The surface of the Acinetobacter protein Ypar31 covered by this binder consisted mostly of loops, with many acidic side chains and a few nonpolar ones among them. The binder was a minibinder of 81 residues.

Target sequence: MNEVKAVLLDEHPIHGVIHTAKGELKPFPILAIDDLPLNQWMNQFMEFKDDLSILSLVPAQGWLIDEQENKAAWTLLKTTDDKSSSAIVPLLICPDDLDLTCTTLVVEQVQMDSKIIWKRFGQAVNEINAVVSAVDWRVEDQSFEFERKAFDAAIAHLIELDQAY

Starting binder: MNIHQFWLQILAVLKKAKREKQLSSSEYKAAKRYMKSVVERFEEGEINARELKSKIEEVFENFDEKYKEKLDEVFRKHFGI

Predicted starting complex, target first:
């Protein structure tokens, strides 16, 4: 089982201070997987062809400038009452535009009774009605599992931090 | 003046217009690309603030008036025009 928690970073490791539609944000909340902030964690197994690294991306939840996209991003990350389900969840976005149509990294999140599985990772290639509708799957040979109660607790904490900062 | 914050506010108006069916997703992507290039030309000094406003207004020409009003508010806030 992988470990998941919400943390605050004092500043972005590449950009330091990031300008948003709301102004500069410091510190900023992000999920940490096995003690690594999400952008650092994903950078271990994903690469781009261009000069930009995954380290330069910011979380989708709380950062998307469109209210409907942001609400959907939070809803997709949260677990549901269903016995099992699957969703395409935006995790990281480009800070230049803060929308789903620029660089958006996603995960296929599979919910089961006692665990959450991050099954595969990719880049969004289309969106419809504020959600990602097509993905170029880049990493399909590595999956990660979280204890469901721990995952839910981390998401609840992330929400608390996002509301505070 | 914070040009990146201006850009994000203009983009937010365009995104709201797309959500409310003023343009399609493909039209949105093309409009975003055009507007970003116009802002870059302004940053590089190729065009002035009045030209920037005129070129961005072209994107909104056929939208409902409320989106043009939102655009005007963003320009007034950041450029006083």
């Amino acid at each position: 089982m992988n470990e998941v928690k919400a943390v605050l970073l004092d500043e972005h490791p590449i950009h330091g201070v990031i300008h948003t539609a709301k102004g500069e944000l410091k510190p900023f909340p992000i999920l940490a997987i096995d003690d690594l902030p999400l952008n650092q964690w994903m950078n271990q197994f994903m690469e781009f062809k261009d000069d930009l690294s995954i380290l330069s991306l910011v979380p989708a939840q709380g950062w998307l400038i469109d209210e409907q996209e942001n609400k959907a991003a939070w809803t997709l990350l949260k677990t549901t009452d269903d016995k099992s389900s699957s969703a395409i969840v935006p995790l990281l976005i480009c800070p230049d535009d803060l929308d789903l149509t620029c660089t958006t990294l996603v995960v296929e999140q599979v919910q089961m009774d006692s665990k959450i599985i991050w099954k595969r990772f990719g880049q969004a290639v289309n969106e419809i009605n504020a959600v990602v509708s097509a993905v170029d799957w880049r990493v399909e040979d590595q999956s990660f599992e979280f204890e469901r109660k721990a995952f839910d607790a981390a998401i609840a904490h992330l929400i608390e931090l996002d509301q505070a900062y | 003046m914070n040009i990146h914050q201006f850009w994000l506010q203009i983009l937010a108006v365009l995104k709201k217009a797309k959500r409310e069916k003023q343009l399609s997703s493909s039209e949105y992507k093309a409009a975003k690309r055009y507007m970003k290039s116009v802002v870059e030309r302004f940053e590089e000094g190729e065009i002035n603030a009045r030209e920037l406003k005129s070129k961005i207004e072209e994107v909104f020409e056929n939208f409902d008036e409320k989106y043009k009003e939102k655009l005007d508010e963003v320009f007034r806030k950041h450029f006083g025009i």

The binder's first helix ran from target H19 and A21 past I65 to D66 and E69, while its second faced target D97, D99 and T101. Every structure, and every gain, loss or tie, was a computational estimate rather than a measurement. Each candidate was made from the best design so far, called the reference, and compared with it.

## Candidate 1: L11H and R19L

Predicted binding after L11H and R19L was far better than that of the starting design. In the first helix, H11 kept the leucine's contacts with target I65 and D97, adding contact with D99 and a hydrogen bond to the D97 backbone. L19 exchanged the arginine's salt bridge to target D66 and hydrogen bond to Q68 for packing against D66 and A130. Both replacements were carried forward, their separate effects unresolved.

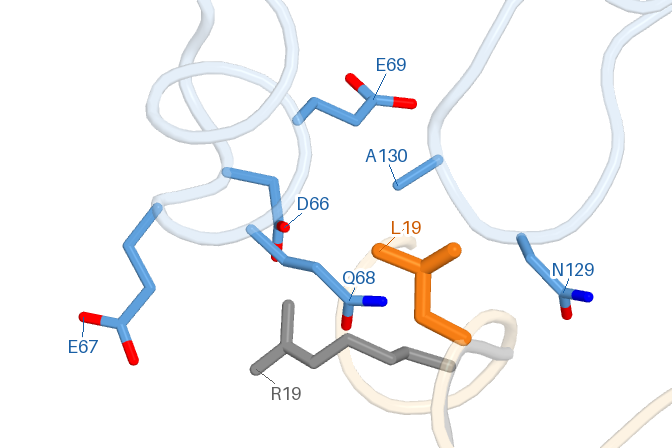
R19L near target D66, Q68 and A130, with the old side chain gray, the new one orange and target residues blue. Throughout, dashed lines are the polar contacts of just the one model drawn; some don't hold up in repeat predictions, and the text doesn't count them.

## Candidate 2: Q5M and K15H

The variant carrying Q5M and K15H was predicted to be a much weaker binder than the reference. Binder Q5 had touched target G23, and K15 had formed salt bridges with E69, D99 and E127. No reliable complex emerged. A shorter, mostly neutral histidine would plausibly serve those acids poorly, though methionine may have contributed.

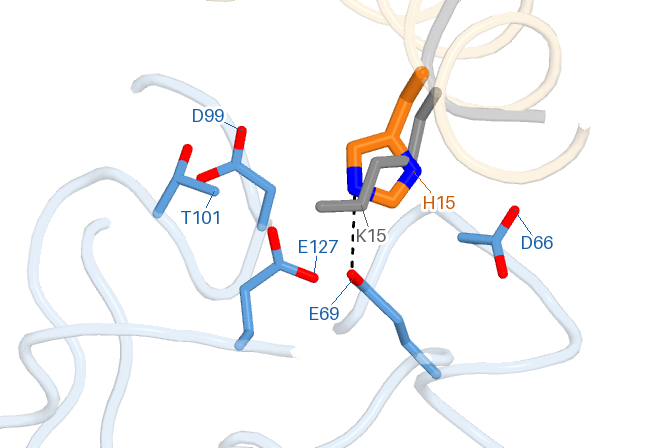
K15H among target E69, D99 and E127.

## Candidate 3: N2R and L19A

For N2R with L19A, the computed consequence was a large loss in binding. Binder N2 had hydrogen-bonded to target H19, and L19 had rested against D66 and A130. Alanine may have been too small to preserve that packing, but the binder's placement was uncertain and neither replacement was isolated.

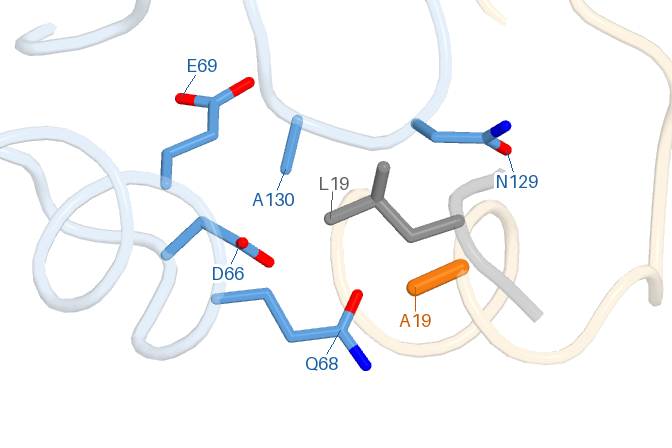
L19A beside target D66 and A130.

## Candidate 4: H4Y and L8A

H4Y with L8A amounted to a severe predicted impairment. Binder H4 had hydrogen-bonded to the target's D96 backbone, while L8 had nestled against A21, D97 and L98. Tyrosine added bulk and alanine removed nonpolar surface; without a dependable structure, either could have been responsible.

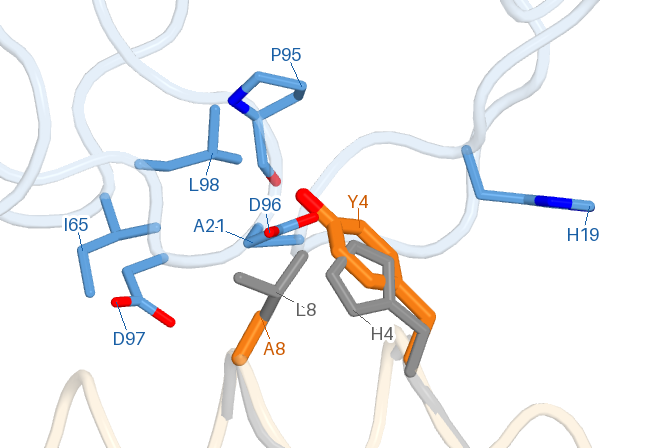
H4Y and L8A laid onto the reference pose, near target A21, D96 and L98.

## Candidate 5: Q5L and S25R

Given Q5L and S25R, modelled binding rose. L5 touched target A21 as well as G23. In the second helix, where serine had lacked a steady partner, R25 formed a salt bridge with target E127 and hydrogen bonds to N126 and the V125 backbone, while binder K15 lost its own bridge to E127. Either replacement could have helped, and both were kept.

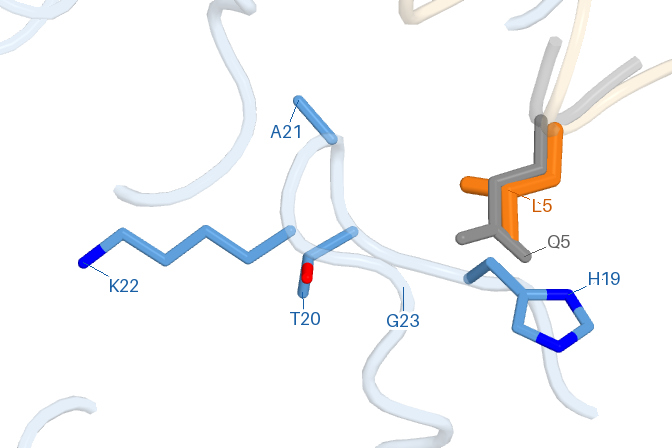
Q5L beside target A21 and G23.

## Candidate 6: A12V

Binding after A12V was predicted to be worse than that of the reference. Valine touched target I65 just as alanine had, but binder L8, one helical turn away, lost contact with target D97. The branched side chain probably crowded a close fit.

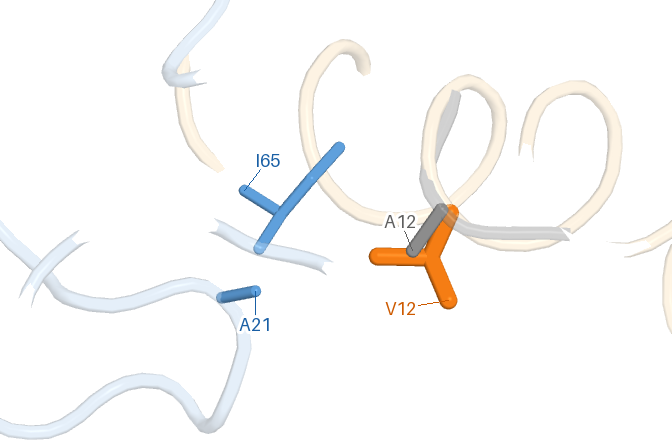
A12V with target A21 and I65.

## Candidate 7: L19R

The L19R variant was modelled as much the weaker binder. The restored arginine formed salt bridges with target D66 and E67 but gave up A130. Binder K16 also lost its bridge to target D66, and Y28 its contact with T101. This suggested that leucine mattered in the first candidate, and that new salt bridges can displace useful ones.

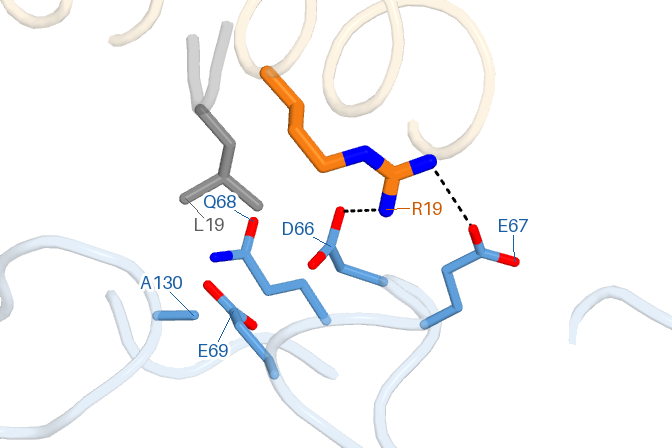
L19R near target D66, E67 and A130.

## Candidate 8: N2A

N2A made essentially no difference to predicted complex formation. Just ahead of the first helix, alanine lost the hydrogen bond to target H19 and only grazed that residue. The bond apparently contributed little, and the reference kept N2.

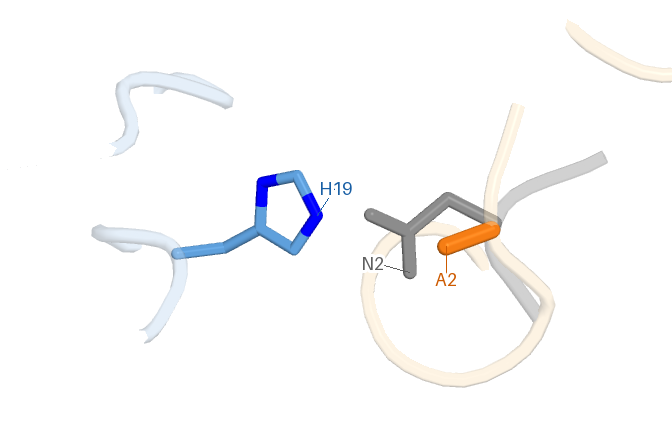
N2A beside target H19.

## Candidate 9: R25I

R25I brought a large computed impairment. Isoleucine could reproduce neither the arginine's hydrogen bonds to target V125 and N126 nor its salt bridge with E127, and no convincing pose was found. Since serine had been tolerated earlier, the branched nonpolar side chain may also have fitted poorly.

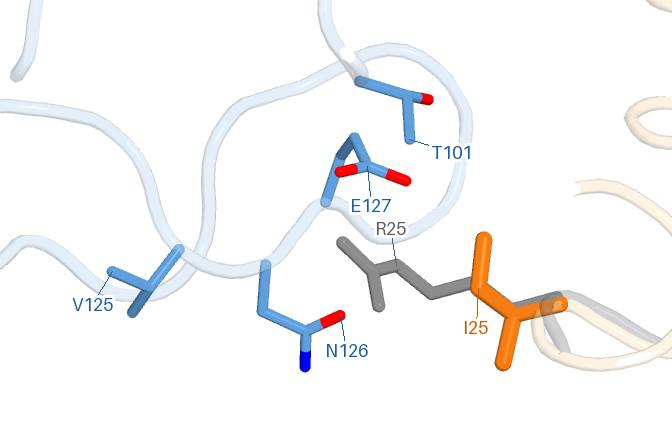
R25I laid onto the reference pose, near target V125, N126 and E127.

## Candidate 10: K16R

With K16R, predicted binding rose. This first-helix arginine preserved the lysine's salt bridge to target D66 and added a hydrogen bond to Q68, probably because its broad guanidinium group could serve both partners. R16 joined the reference.

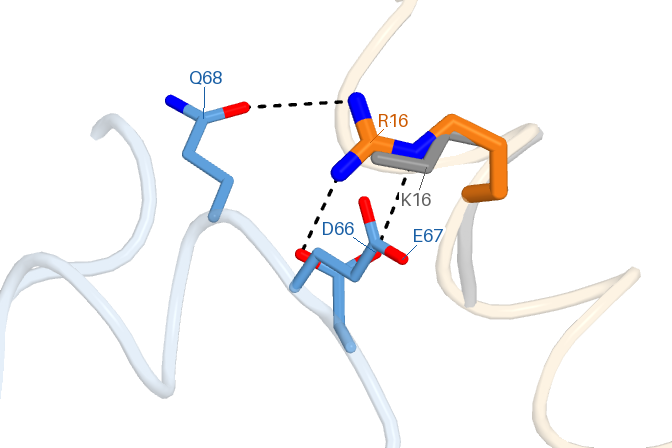
K16R beside target D66 and Q68.

## Candidate 11: L8V and K21E

After L8V and K21E, computed binding was far worse. V8 still touched target A21 and L98 but no longer D97, and binder H4, L5 and K15 each lost a contact. Binder K21, in a loop, had only brushed target N129, and glutamate found no steady partner. Shorter packing or added negative charge near an acidic surface could explain the loss.

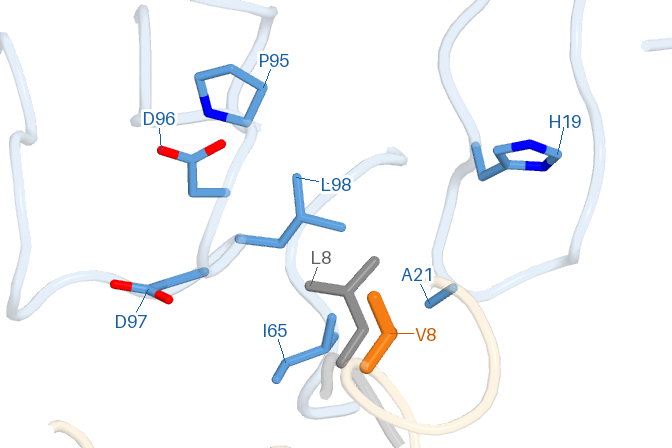
L8V among target A21, D97 and L98.

## Candidate 12: Y28R

The Y28R variant was expected to bind far more weakly than the reference. This second-helix tyrosine had hydrogen-bonded to target D99 and lain against T101. Arginine yielded no trustworthy arrangement, suggesting that positive charge could not substitute for the ring, even beside an acid.

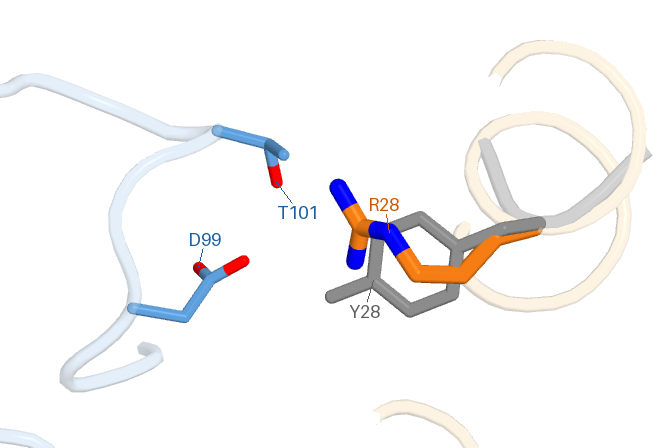
Y28R laid onto the reference pose, near target D99 and T101.

## Candidate 13: K29L

The predicted consequence of K29L was a gain in binding. Lysine had made no lasting target contact, whereas leucine packed against target T101, perhaps using the threonine's methyl group to extend the second helix's nonpolar footing. L29 was carried forward.

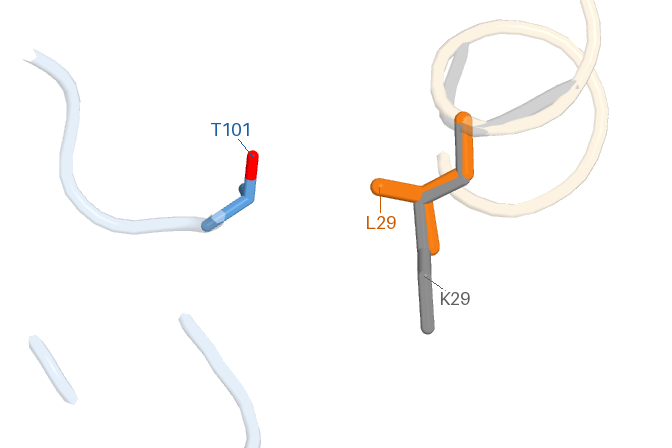
K29L beside target T101.

## Candidate 14: L8Q and R25H

L8Q with R25H was a major impairment in the prediction, leaving the binder without a clear placement. Glutamine put a polar amide where leucine had met target A21 and L98, and histidine lacked the arginine's reach and dependable charge toward N126 and E127. Either could have been costly.

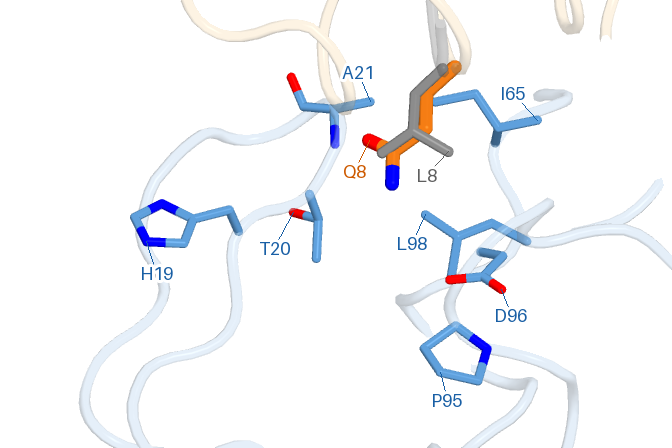
L8Q near target A21 and L98.

## Candidate 15: H11L

Given H11L, modelled binding stayed about level. Leucine retained packing with target I65 and D97 but lost the D99 contact and the hydrogen bond to the D97 backbone. The shared packing seemed sufficient, again pointing to R19L as the likelier source of the first gain. The reference kept H11.

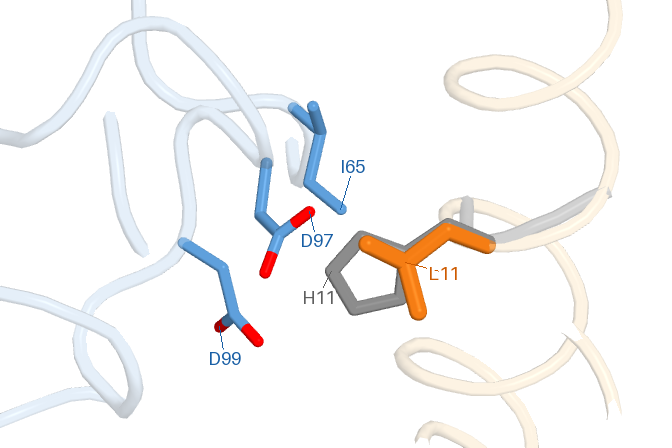
H11L among target I65, D97 and D99.

## Candidate 16: W7Y and Y28F

Predicted binding after W7Y and Y28F was worse than that of the reference. Y7 kept a hydrogen bond to target D97, but both this position and binder H4 lost theirs to the D96 backbone. F28 still touched target T101 but lacked the hydroxyl that had bonded to D99. The missing hydrogen bonds probably mattered, in unknown shares.

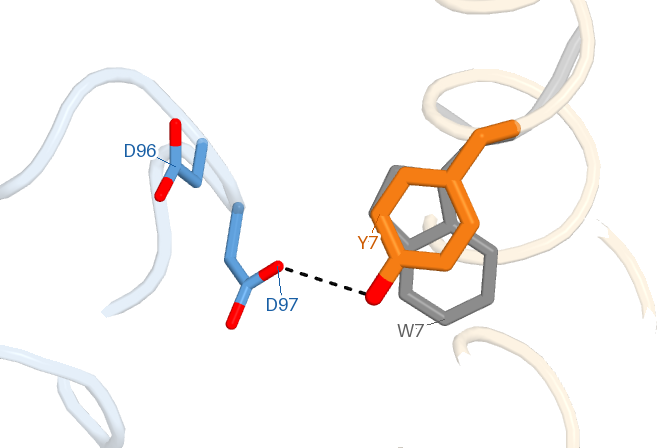
W7Y beside target D96 and D97.

## Candidate 17: L8F and L19K

The variant with L8F and L19K was computed to be a far weaker binder, with no well-defined complex. Phenylalanine may have overfilled the space by target A21 and L98, while lysine put a charge near D66 and A130, where arginine had already fared poorly.

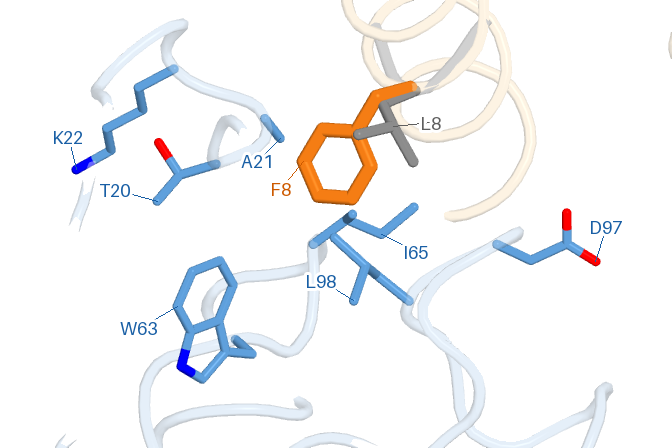
L8F laid onto the reference pose, near target A21, I65 and L98.

## Candidate 18: R25Y

R25Y produced a large predicted loss in binding. Tyrosine lay against target T101 and E127 but lost the arginine's hydrogen bond to N126 and salt bridge with E127. Binder K15 regained its bridge to E127, which apparently did not compensate.

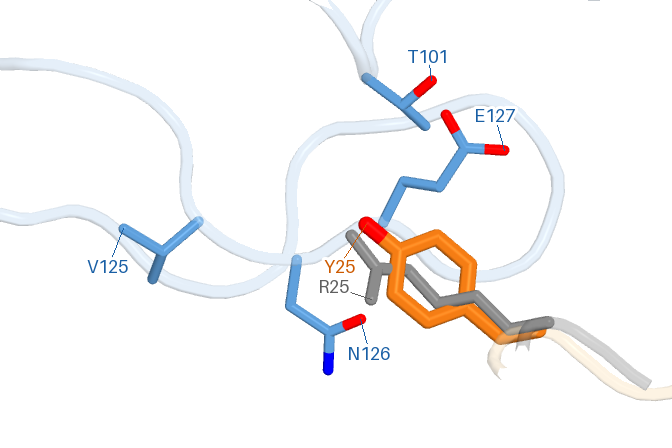
R25Y near target T101, N126 and E127.

## What the target favored

Candidate 13 was the best design overall, with predicted binding far better than at the start and a confidently modelled interface. It carried Q5L, L11H, K16R, R19L, S25R and K29L.

Final binder: MNIHLFWLQIHAVLKRAKLEKQLSRSEYLAAKRYMKSVVERFEEGEINARELKSKIEEVFENFDEKYKEKLDEVFRKHFGI

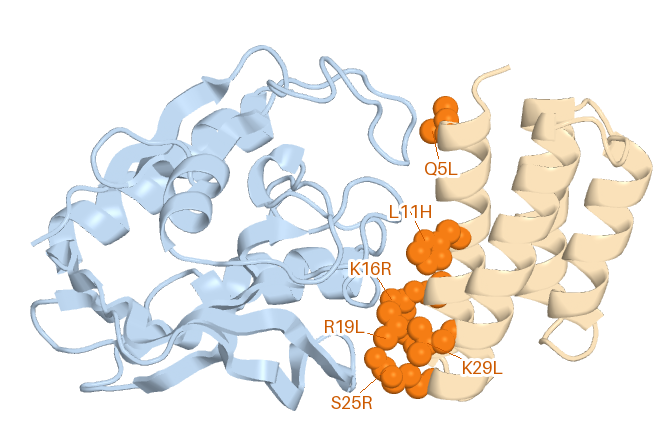
The final complex, with the target pale blue, the binder pale orange and side chains that differ from the start as orange spheres.

The predictions favored well-placed positive charges facing the target's acids: binder R16 at D66 and R25 at E127, each also hydrogen-bonding to a nearby amide. Binder K15, K18, K32 and K36 supplied further salt bridges, though none was tested alone. The favored design also held leucines at binder positions 8, 19 and 29, against target L98, A130 and T101 respectively, a small alanine at 12, and hydrogen-bonding aromatics at 7 and 28. Positions 2 and 11 tolerated the single replacements tried.

The predictions argued against arginine at 19 or 28, valine at 12, and isoleucine or tyrosine at 25. Every replacement of L8 also fared badly, although always alongside another change. Even on this acidic surface, they favored positive charge only at particular positions, with closely fitted nonpolar side chains in between.